# Designing a minibinder for a Paenibacillus DUF6933 domain-containing protein

Target sequence: MITIALTKKLFELSALVEEQDDAEDELYKWHANVFRMSNKNNVIFMNNQTRYSFILFGVKKLHFRNINQLFVNSLIENLQADNIPDSKITEYVSQSNEIKFTKTSNRSVLGSMTDMVKMTGILVLHYPTQTMNSIVLNQKNNHSPLVKLNSYPEQLMKEALGLQ

Starting binder: MTKYERDVEHNKRVAARFKAGREASGLSAREYLALLPEADRDAVIDHAFLAYVLGDGDPDDIDKLIVLGLAP

In silico complex, binder last:
């Protein structure tokens, strides 16, 4: 089972049903928030344990009808781009058979998401838009330093999945 | 030293050269960053971002860019 903690604003935008968070393993817990950029709504997802993150750009209300599949597909694509073996990806995402949406429960993860949204804005500002796609942007975010981790989110995610 | 630790020290040195070069150029941080090779630009941005998240950021031009990061 994977849980995704949504901000109040994201619950209101998505009309998703809030459920109780029974999950104990922080590696299978995520947070998500909505932010405005380029006159569009965008959604950031961040792992509670590793701070591994990825962004869905230009999300509209109708996309939330398929948010489970959008989350899983984007997660797989980003992990593959970071050269994580398909066997490890399949093992992790096998827990996505059930996805629950819960209240936010971790101010540290929320703070990290806010910081990463600022990093995203900096990257969009300083790199040509015609060469910056969502995967490249997510890769740069996951190679960004974060406080208290003394490592990159990508490296922490690899270690959590049983890689070097 | 880990790769992360080497990168942190490298980025600090690149950011110091960037600050000095920018002051000499008279350009804004955005303008001078655009002139850098991508690797040096990455290093400057990563240094500024780390300083910001640690709460000990230099209130120099990079901190202003981070604060305004959602606005062009």
């Amino acid at each position: 089972m994977i849980t995704i903690a949504l901000t109040k604003k994201l619950f209101e935008l998505s009309a998703l049903v809030e459920e109780q968070d029974d999950a104990e393993d922080e590696l299978y817990k995520w947070h998500a928030n909505v932010f405005r950029m380029s006159n569009k709504n965008n959604v950031i997802f961040m792992n509670n344990q590793t701070r591994y993150s990825f962004i869905l750009f230009g999300v509209k209300k109708l996309h939330f009808r398929n948010i489970n599949q959008l989350f899983v597909n984007s997660l797989i694509e980003n992990l593959q781009a970071d050269n994580i073996p398909d066997s490890k990806i399949t093992e992790y995402v096998s827990q996505s058979n059930e996805i629950k949406f819960t209240k936010t429960s971790n101010r540290s993860v929320l703070g990290s998401m806010t910081d990463m949204v600022k990093m995203t804005g900096i990257l969009v500002l300083h790199y040509p838009t015609q060469t910056m796609n969502s995967i490249v942007l997510n890769q740069k975010n996951n190679h960004s330093p974060l406080v208290k981790l003394n490592s990159y989110p990508e490296q922490l995610m690899k270690e959590a999945l049983g890689l070097q | 030293m880990t790769k992360y630790e080497r990168d942190v020290e490298h980025n600090k040195r690149v950011a110091a050269r960037f600050k000095a070069g920018r002051e000499a150029s008279g350009l804004s941080a955005r303008e001078y960053l655009a002139l850098l090779p991508e690797a040096d630009r990455d290093a400057v941005i990563d240094h500024a971002f780390l300083a910001y998240v640690l709460g000990d950021g230099d209130p120099d031009d990079i901190d202003k860019l981070i604060v305004l990061g959602l606005a062009p």

All structures here are computed, and the effect of each sequence change is inferred from those predictions rather than measured.

## Tyr4Glu + Arg41Leu

With Tyr4Glu + Arg41Leu included, the binder is predicted to fall far behind the starting sequence, which remains the working design. In binder helix 1, Tyr4 rests against the target's Pro145, Asn150, Ser151 and Tyr152. In helix 3, Arg41 lies against target Tyr127 and hydrogen-bonds to the His126 backbone. The variant has no reliable placement. Glutamate swaps a ring for a charge and leucine cannot make that side-chain bond, so either could be responsible.

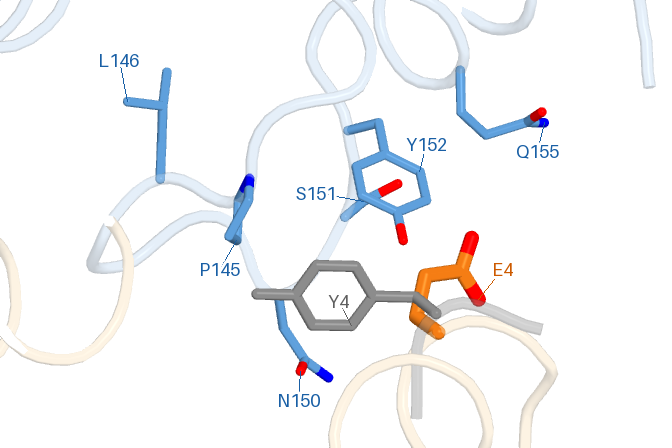
Tyr4Glu near target Pro145 and Tyr152, overlaid on the earlier pose, with the old side chain gray, the new one orange and target residues blue. These views use one predicted model apiece and draw its polar contacts as dashes; a bond that most other predictions lack is treated as absent in the text.

## Tyr4Gln + Leu50Phe + Leu54Trp

The modelled interaction of the Tyr4Gln + Leu50Phe + Leu54Trp variant is much weaker than the working design's, and no dependable pose emerges. Leu50 and Leu54, in binder helix 3, normally touch target Pro145 and Val147. Larger rings may crowd that loop, while glutamine lacks Tyr4's flat packing face. None of these is kept.

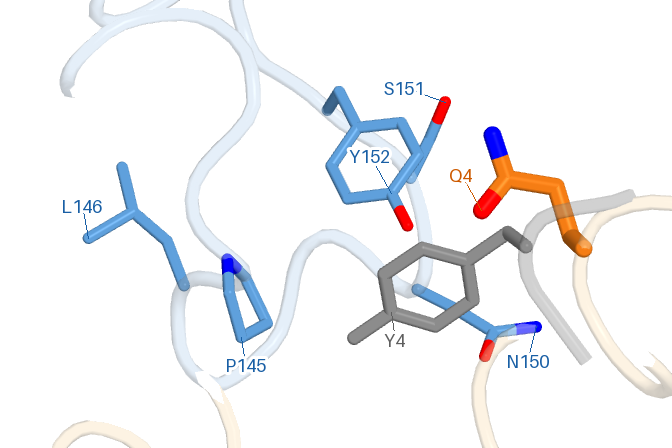
Tyr4Gln near target Pro145 and Tyr152, overlaid on the earlier pose.

## Lys3Glu + Tyr4Phe + Asp46Gln

Together, Lys3Glu + Tyr4Phe + Asp46Gln increase predicted affinity, giving a new working design. Binder Phe4 keeps tyrosine's partners, suggesting the hydroxyl is dispensable. In helix 3, Asp46 only leaned on target Pro145, whereas the longer, neutral Gln46 hydrogen-bonds to the target's His143 backbone. Position 3 has no lasting contact before or after. The new bond is a plausible contributor, but this variant cannot divide the credit.

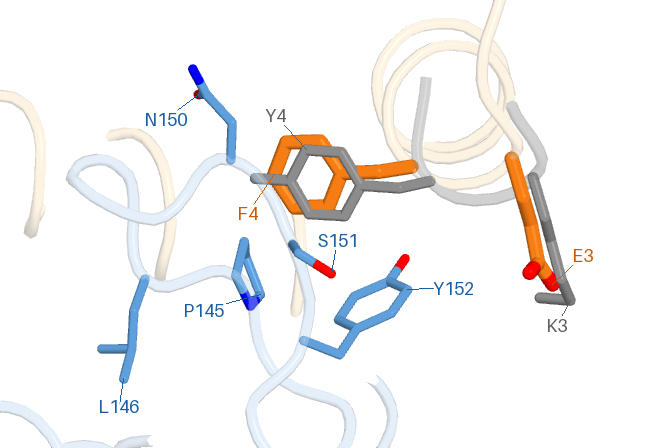
Tyr4Phe and Lys3Glu, with target Pro145, Asn150, Ser151 and Tyr152.

## Leu33Gln + Leu54Met

The Leu33Gln + Leu54Met variant seems, in the prediction, to bind about as strongly as the working design, which stays. In binder helix 2, Gln33 retains leucine's contact with target His126 and adds hydrogen bonds to its side chain and backbone. Met54 still touches target Val147. However, binder Gln46 loses its bond, Phe49 leaves target Leu146, and Val53 shifts from target Val147 to Asp115. Gains and losses may cancel.

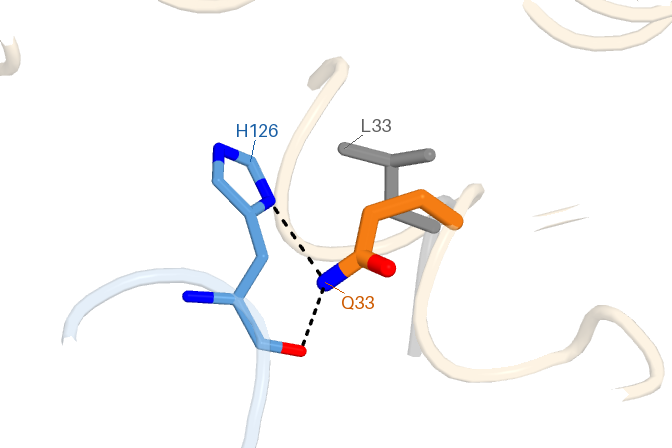
Leu33Gln beside target His126.

## Gln46Asn + Val53Ile

With Gln46Asn + Val53Ile in place, the binder is expected to outbind the working design, and both carry forward. The shorter Asn46 gives up the bond to target His143 and settles against Pro145. Further along binder helix 3, Ile53 meets target Asp115 and Leu146, where valine touched Val147. Its extra carbon may fill this space better, though the two effects are mixed here.

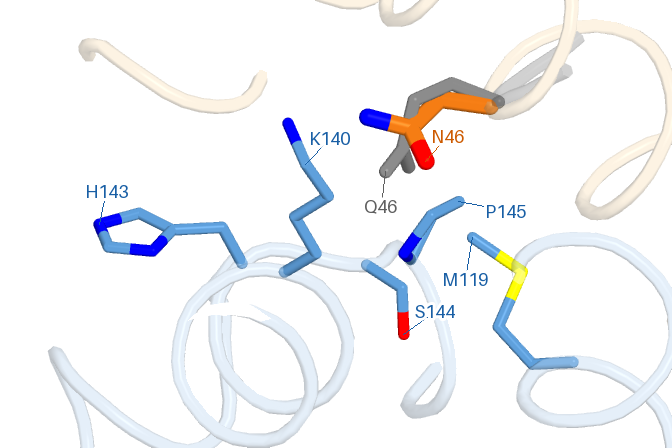
Gln46Asn with target His143, Ser144 and Pro145.

## Phe4Ala + Gly69Leu

The computed interaction of the Phe4Ala + Gly69Leu variant loses a great deal of strength, so it is dropped. Binder Ala4 still meets target Asn150, Ser151 and Tyr152, but no longer reaches Pro145. Binder Asn46 and Phe49 also lose Pro145, and Phe49 leaves Ser144, suggesting the ring helps seat this whole loop. Position 69 has no stable target contact either way, although replacing glycine could strain the binder's own loop.

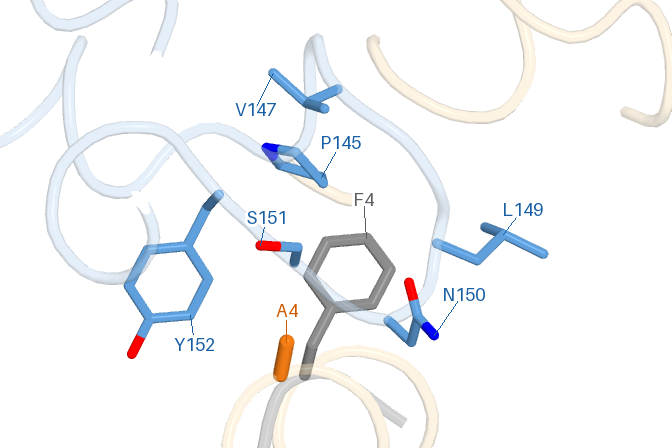
Phe4Ala with target Pro145, Asn150, Ser151 and Tyr152.

## Glu5Leu

On its own, Glu5Leu sharply decreases predicted affinity and is not kept. Glu5, in binder helix 1, only grazes target Asn150, yet the leucine variant cannot be placed with confidence. So small a contact does not explain the result. Perhaps the charge matters, or an exposed hydrophobic side chain unsettles the helix.

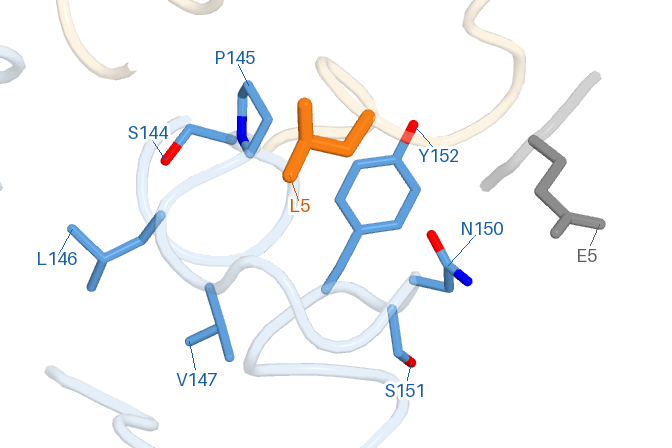
Glu5Leu near target Asn150, overlaid on the earlier pose.

## Phe4Met + Ile53Leu + Val67Gly

The Phe4Met + Ile53Leu + Val67Gly variant is modelled as binding far less strongly than the working design, with no trustworthy pose. Methionine lacks the ring binder Phe4 lays against target Pro145, and leucine reshapes the side chain facing target Asp115 and Leu146. Val67 has no regular target contact, but glycine could loosen binder helix 4. All are discarded.

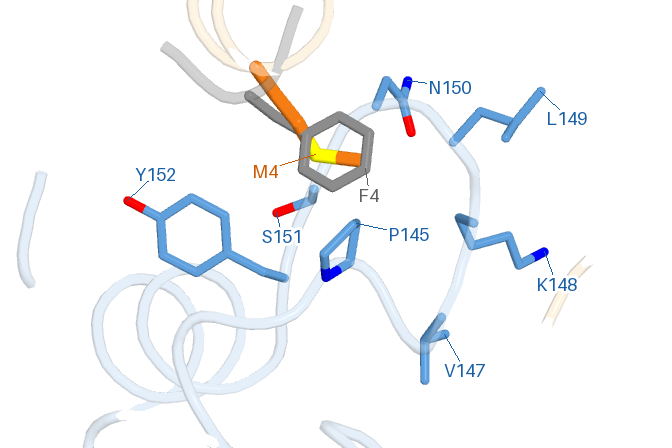
Phe4Met with target Pro145, Asn150 and Tyr152.

## Asp42Glu + Ile45Lys + Leu68Met

Carrying Asp42Glu + Ile45Lys + Leu68Met, the binder is predicted to badly underperform the working design, and its placement becomes uncertain. In binder helix 3, Asp42 hydrogen-bonds to target Tyr127 and forms a salt bridge with Lys140, while Ile45 nestles among Met119, Ile122, His126 and Tyr127. Lysine would bring a charge into that largely hydrophobic patch, and glutamate may overshoot Asp42's partners. Binder Leu68 has no consistent contact to lose. The working design stands.

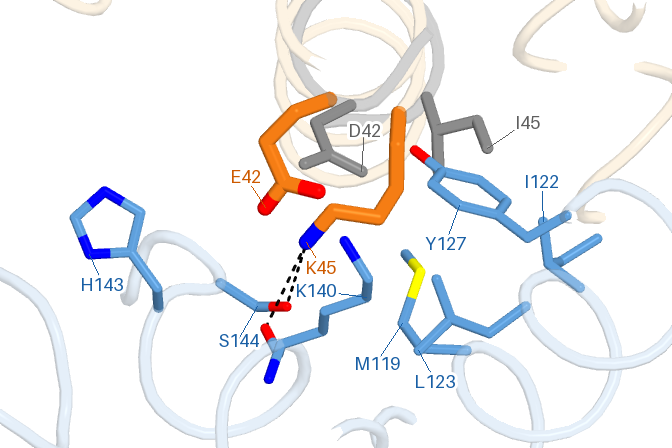
Ile45Lys and Asp42Glu, with target Met119, Ile122, Tyr127 and Lys140.

## Leu33Tyr + Asn46Asp

The predicted interaction of the Leu33Tyr + Asn46Asp variant weakens greatly, leaving no convincing pose, and it is set aside. Tyrosine adds bulk where binder Leu33 meets target His126, and aspartate restores a charge beside target Pro145. The starting binder accommodates Asp46, so that charge alone is an incomplete explanation.

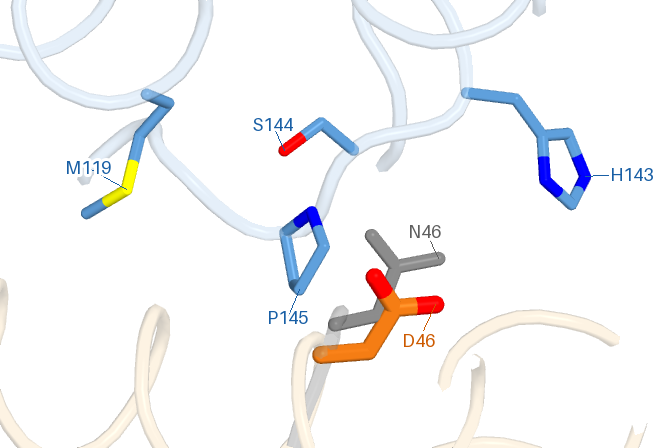
Asn46Asp with target His143, Ser144 and Pro145.

## Asp42Val + Ile45Phe + Val67Trp

Within the binder, Asp42Val + Ile45Phe + Val67Trp cause a steep drop in predicted affinity and are rejected. No pose is reliable. Valine cannot reproduce Asp42's side-chain bonds to target Tyr127 and Lys140, and phenylalanine may be too bulky for Ile45's place by target Met119 and Ile122. Trp67 adds a large ring at a position that had no settled contact.

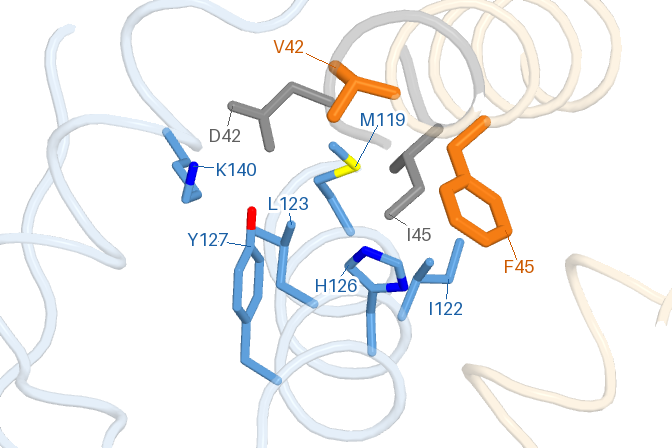
Ile45Phe and Asp42Val, with target Met119, Ile122, Tyr127 and Lys140.

## Asn46Gln

The Asn46Gln variant is predicted to bind more strongly than the working design and replaces it. Binder Gln46 trades packing on target Pro145 for the His143 backbone bond, which its extra length may make easier. The backbones of binder Val67 and Leu68 now bond to target His126 and Lys118, respectively. Meanwhile, binder Asp42 loses its backbone bond to target Tyr127, and Phe49 leaves Ser144 and Leu146.

This isolates glutamine's advantage over asparagine. The binder also differs from the earlier Gln46 working design only by Val53Ile, so isoleucine earns credit too.

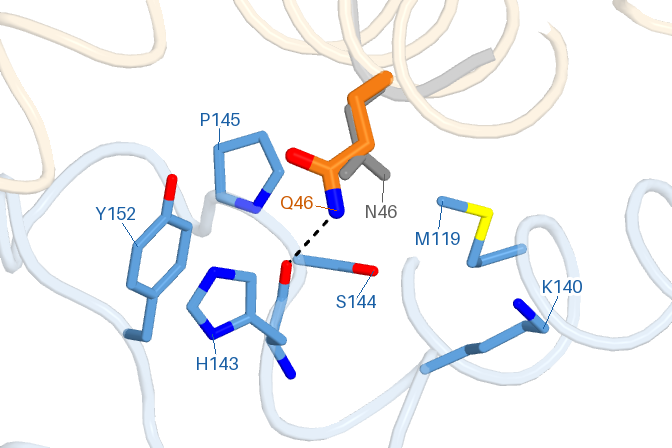
Asn46Gln with target His143, Ser144 and Pro145.

## Glu3Lys + Ile45Thr

With Glu3Lys + Ile45Thr included, the binder is expected to trail the working design by a wide margin, so neither stays. Small, polar Thr45 keeps target Ile122 but loses Met119 and His126, probably underfilling the patch. Lys3 reverses a charge and loses Glu3's faint contact with target His143. Binder Phe49 regains target Ser144, but the backbone bonds from Val67 and Leu68 disappear.

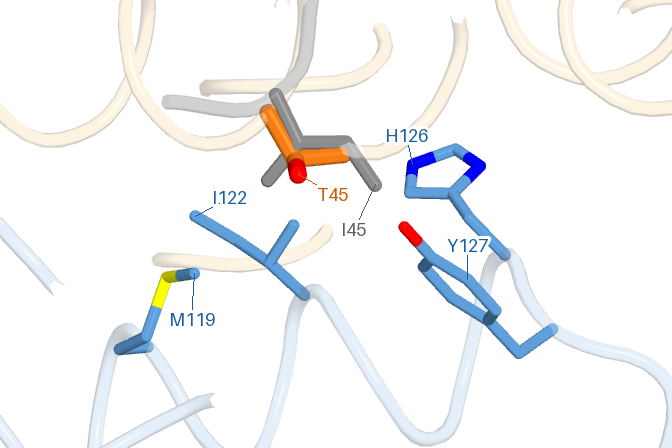
Ile45Thr with target Met119, Ile122, His126 and Tyr127.

## Gln46Asn + His47Gln

The modelled interaction of the Gln46Asn + His47Gln variant is far weaker, and the working design holds. Here binder Asn46 both bonds to the target's His143 backbone and touches Pro145, so that bond alone cannot explain glutamine's advantage. Position 47 has no persistent contact in either form. Binder Arg30, Asp42 and Ile45 gain contacts around target His126 and Tyr127, while Val67 and Leu68 lose their backbone bonds, suggesting a less favorable seating.

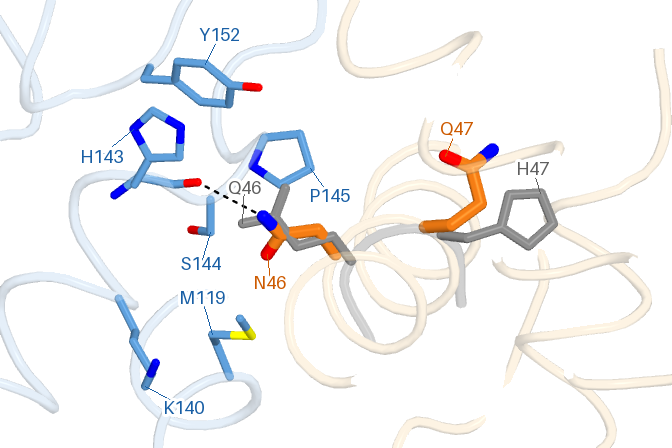
Gln46Asn and His47Gln, with target His143, Ser144 and Pro145.

## Phe4Tyr + Val67Arg

Combined, Phe4Tyr + Val67Arg greatly decrease predicted affinity and are not retained. Binder Tyr4 keeps phenylalanine's partners, but Arg67 loses the backbone bond to target His126, and Leu68 loses its bond to Lys118. New contacts from binder Arg30, Asp42 and Gln46 apparently do not compensate. Arginine may displace the end of helix 4, though a cost from tyrosine's hydroxyl cannot be excluded.

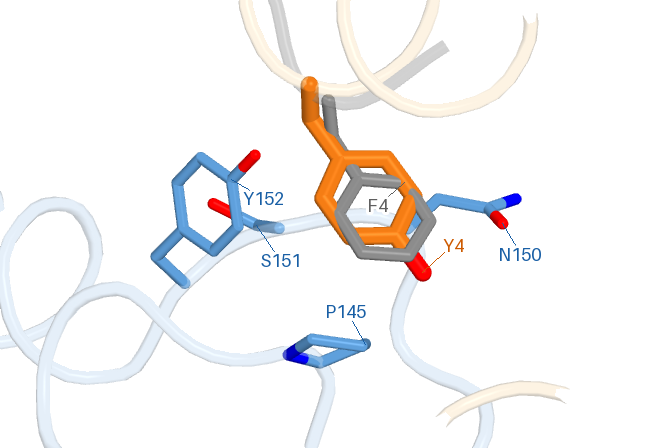
Phe4Tyr with target Pro145, Asn150, Ser151 and Tyr152.

## Glu3Asp

The Glu3Asp variant is computed to bind much less strongly than the working design, so glutamate stays. The only contact lost is binder Glu3's light brush with target His143, which hardly accounts for the drop. Since the charge is unchanged, reach may matter, or aspartate may suit helix 1 less well.

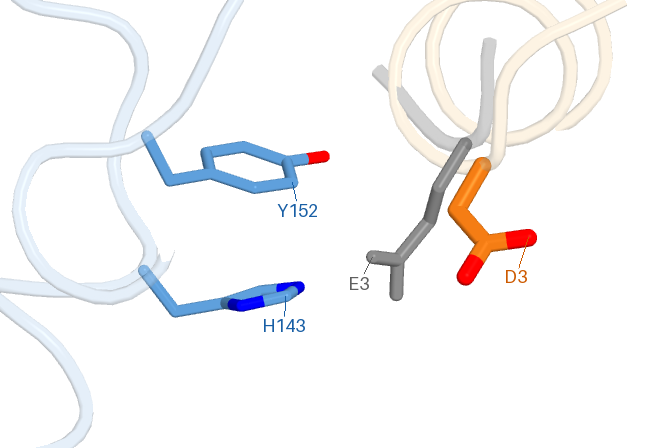
Glu3Asp with target His143 and Tyr152.

## Phe49Asn + Ile66Tyr

With Phe49Asn + Ile66Tyr, the binder is predicted to fall well short of the working design, and both are dropped. In binder helix 3, Phe49 spans target Asp115, Lys118, Met119 and Pro145, whereas asparagine reaches only Met119. In helix 4, Tyr66 rests on target His126, which Ile66 only skimmed along with Leu125. Binder Ile53 also loses target Asp115, and Leu68 its backbone bond. Removing the broad Phe49 ring is the likelier cause.

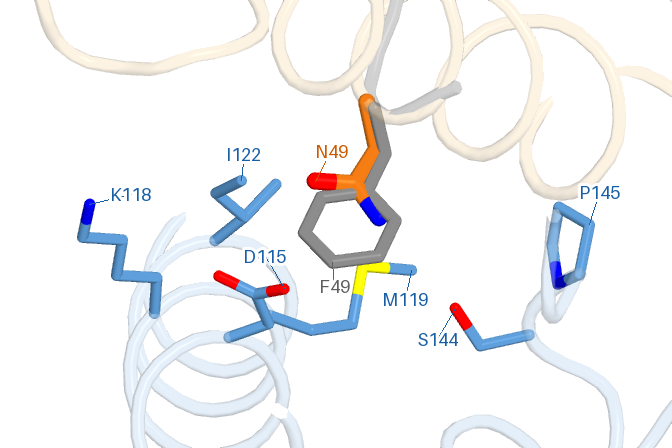
Phe49Asn with target Asp115, Lys118, Met119 and Pro145.

## Ile62Glu + Leu65Asn

The predicted interaction of the Ile62Glu + Leu65Asn variant gains strength, making it the working design. Neither position, both in binder helix 4, holds a stable target contact before or after, although Leu65 touched target His126 in the starting binder. The only addition is binder Ile53 against target Pro145. Polar side chains may suit this stretch of helix, but the contacts leave the gain largely unexplained.

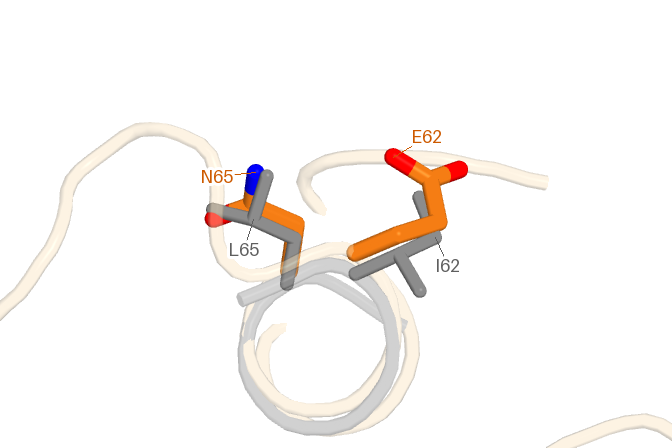
Ile62Glu and Leu65Asn, with no target residue close enough to be drawn.

## The final design and what the target wants

This last working design is the best overall, with a confidently modelled interface and far stronger predicted binding than the start. It carries Lys3Glu + Tyr4Phe + Asp46Gln + Val53Ile + Ile62Glu + Leu65Asn.

Final binder: MTEFERDVEHNKRVAARFKAGREASGLSAREYLALLPEADRDAVIQHAFLAYILGDGDPDDEDKNIVLGLAP

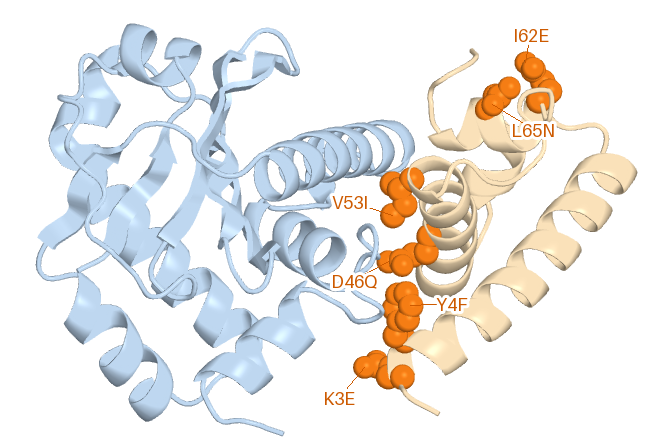
The whole final complex, with the target pale blue, the binder pale orange and side chains that differ from the start as orange spheres.

The predictions favor an aromatic ring at binder position 4, against the target loop from Pro145 to Tyr152, with Asp7 bonding to Tyr152 nearby. They also favor a hydrophobic face on helix 3: Ile45 against target Met119 and Ile122, Phe49 spanning Lys118, Met119 and Pro145, and Leu50 and Ile53 on the Pro145 loop.

Polar contacts border that face. Binder Glu38 and Asp42 pair with target Lys140, Arg41 bonds to the His126 backbone, and Gln46 bonds to His143 and Ser144. The backbones of binder Val67 and Leu68 hold target His126 and Lys118.

The best-isolated preferences are Gln46 over asparagine, Ile53 over valine, Glu3 over aspartate and Glu5 over leucine. Positions 62 and 65 do well as a polar pair. The predictions argue against non-aromatic residues at 4, charged, small or bulky replacements at 45, and removing Asp42 or Phe49, though each of those warnings rests on variants with several replacements.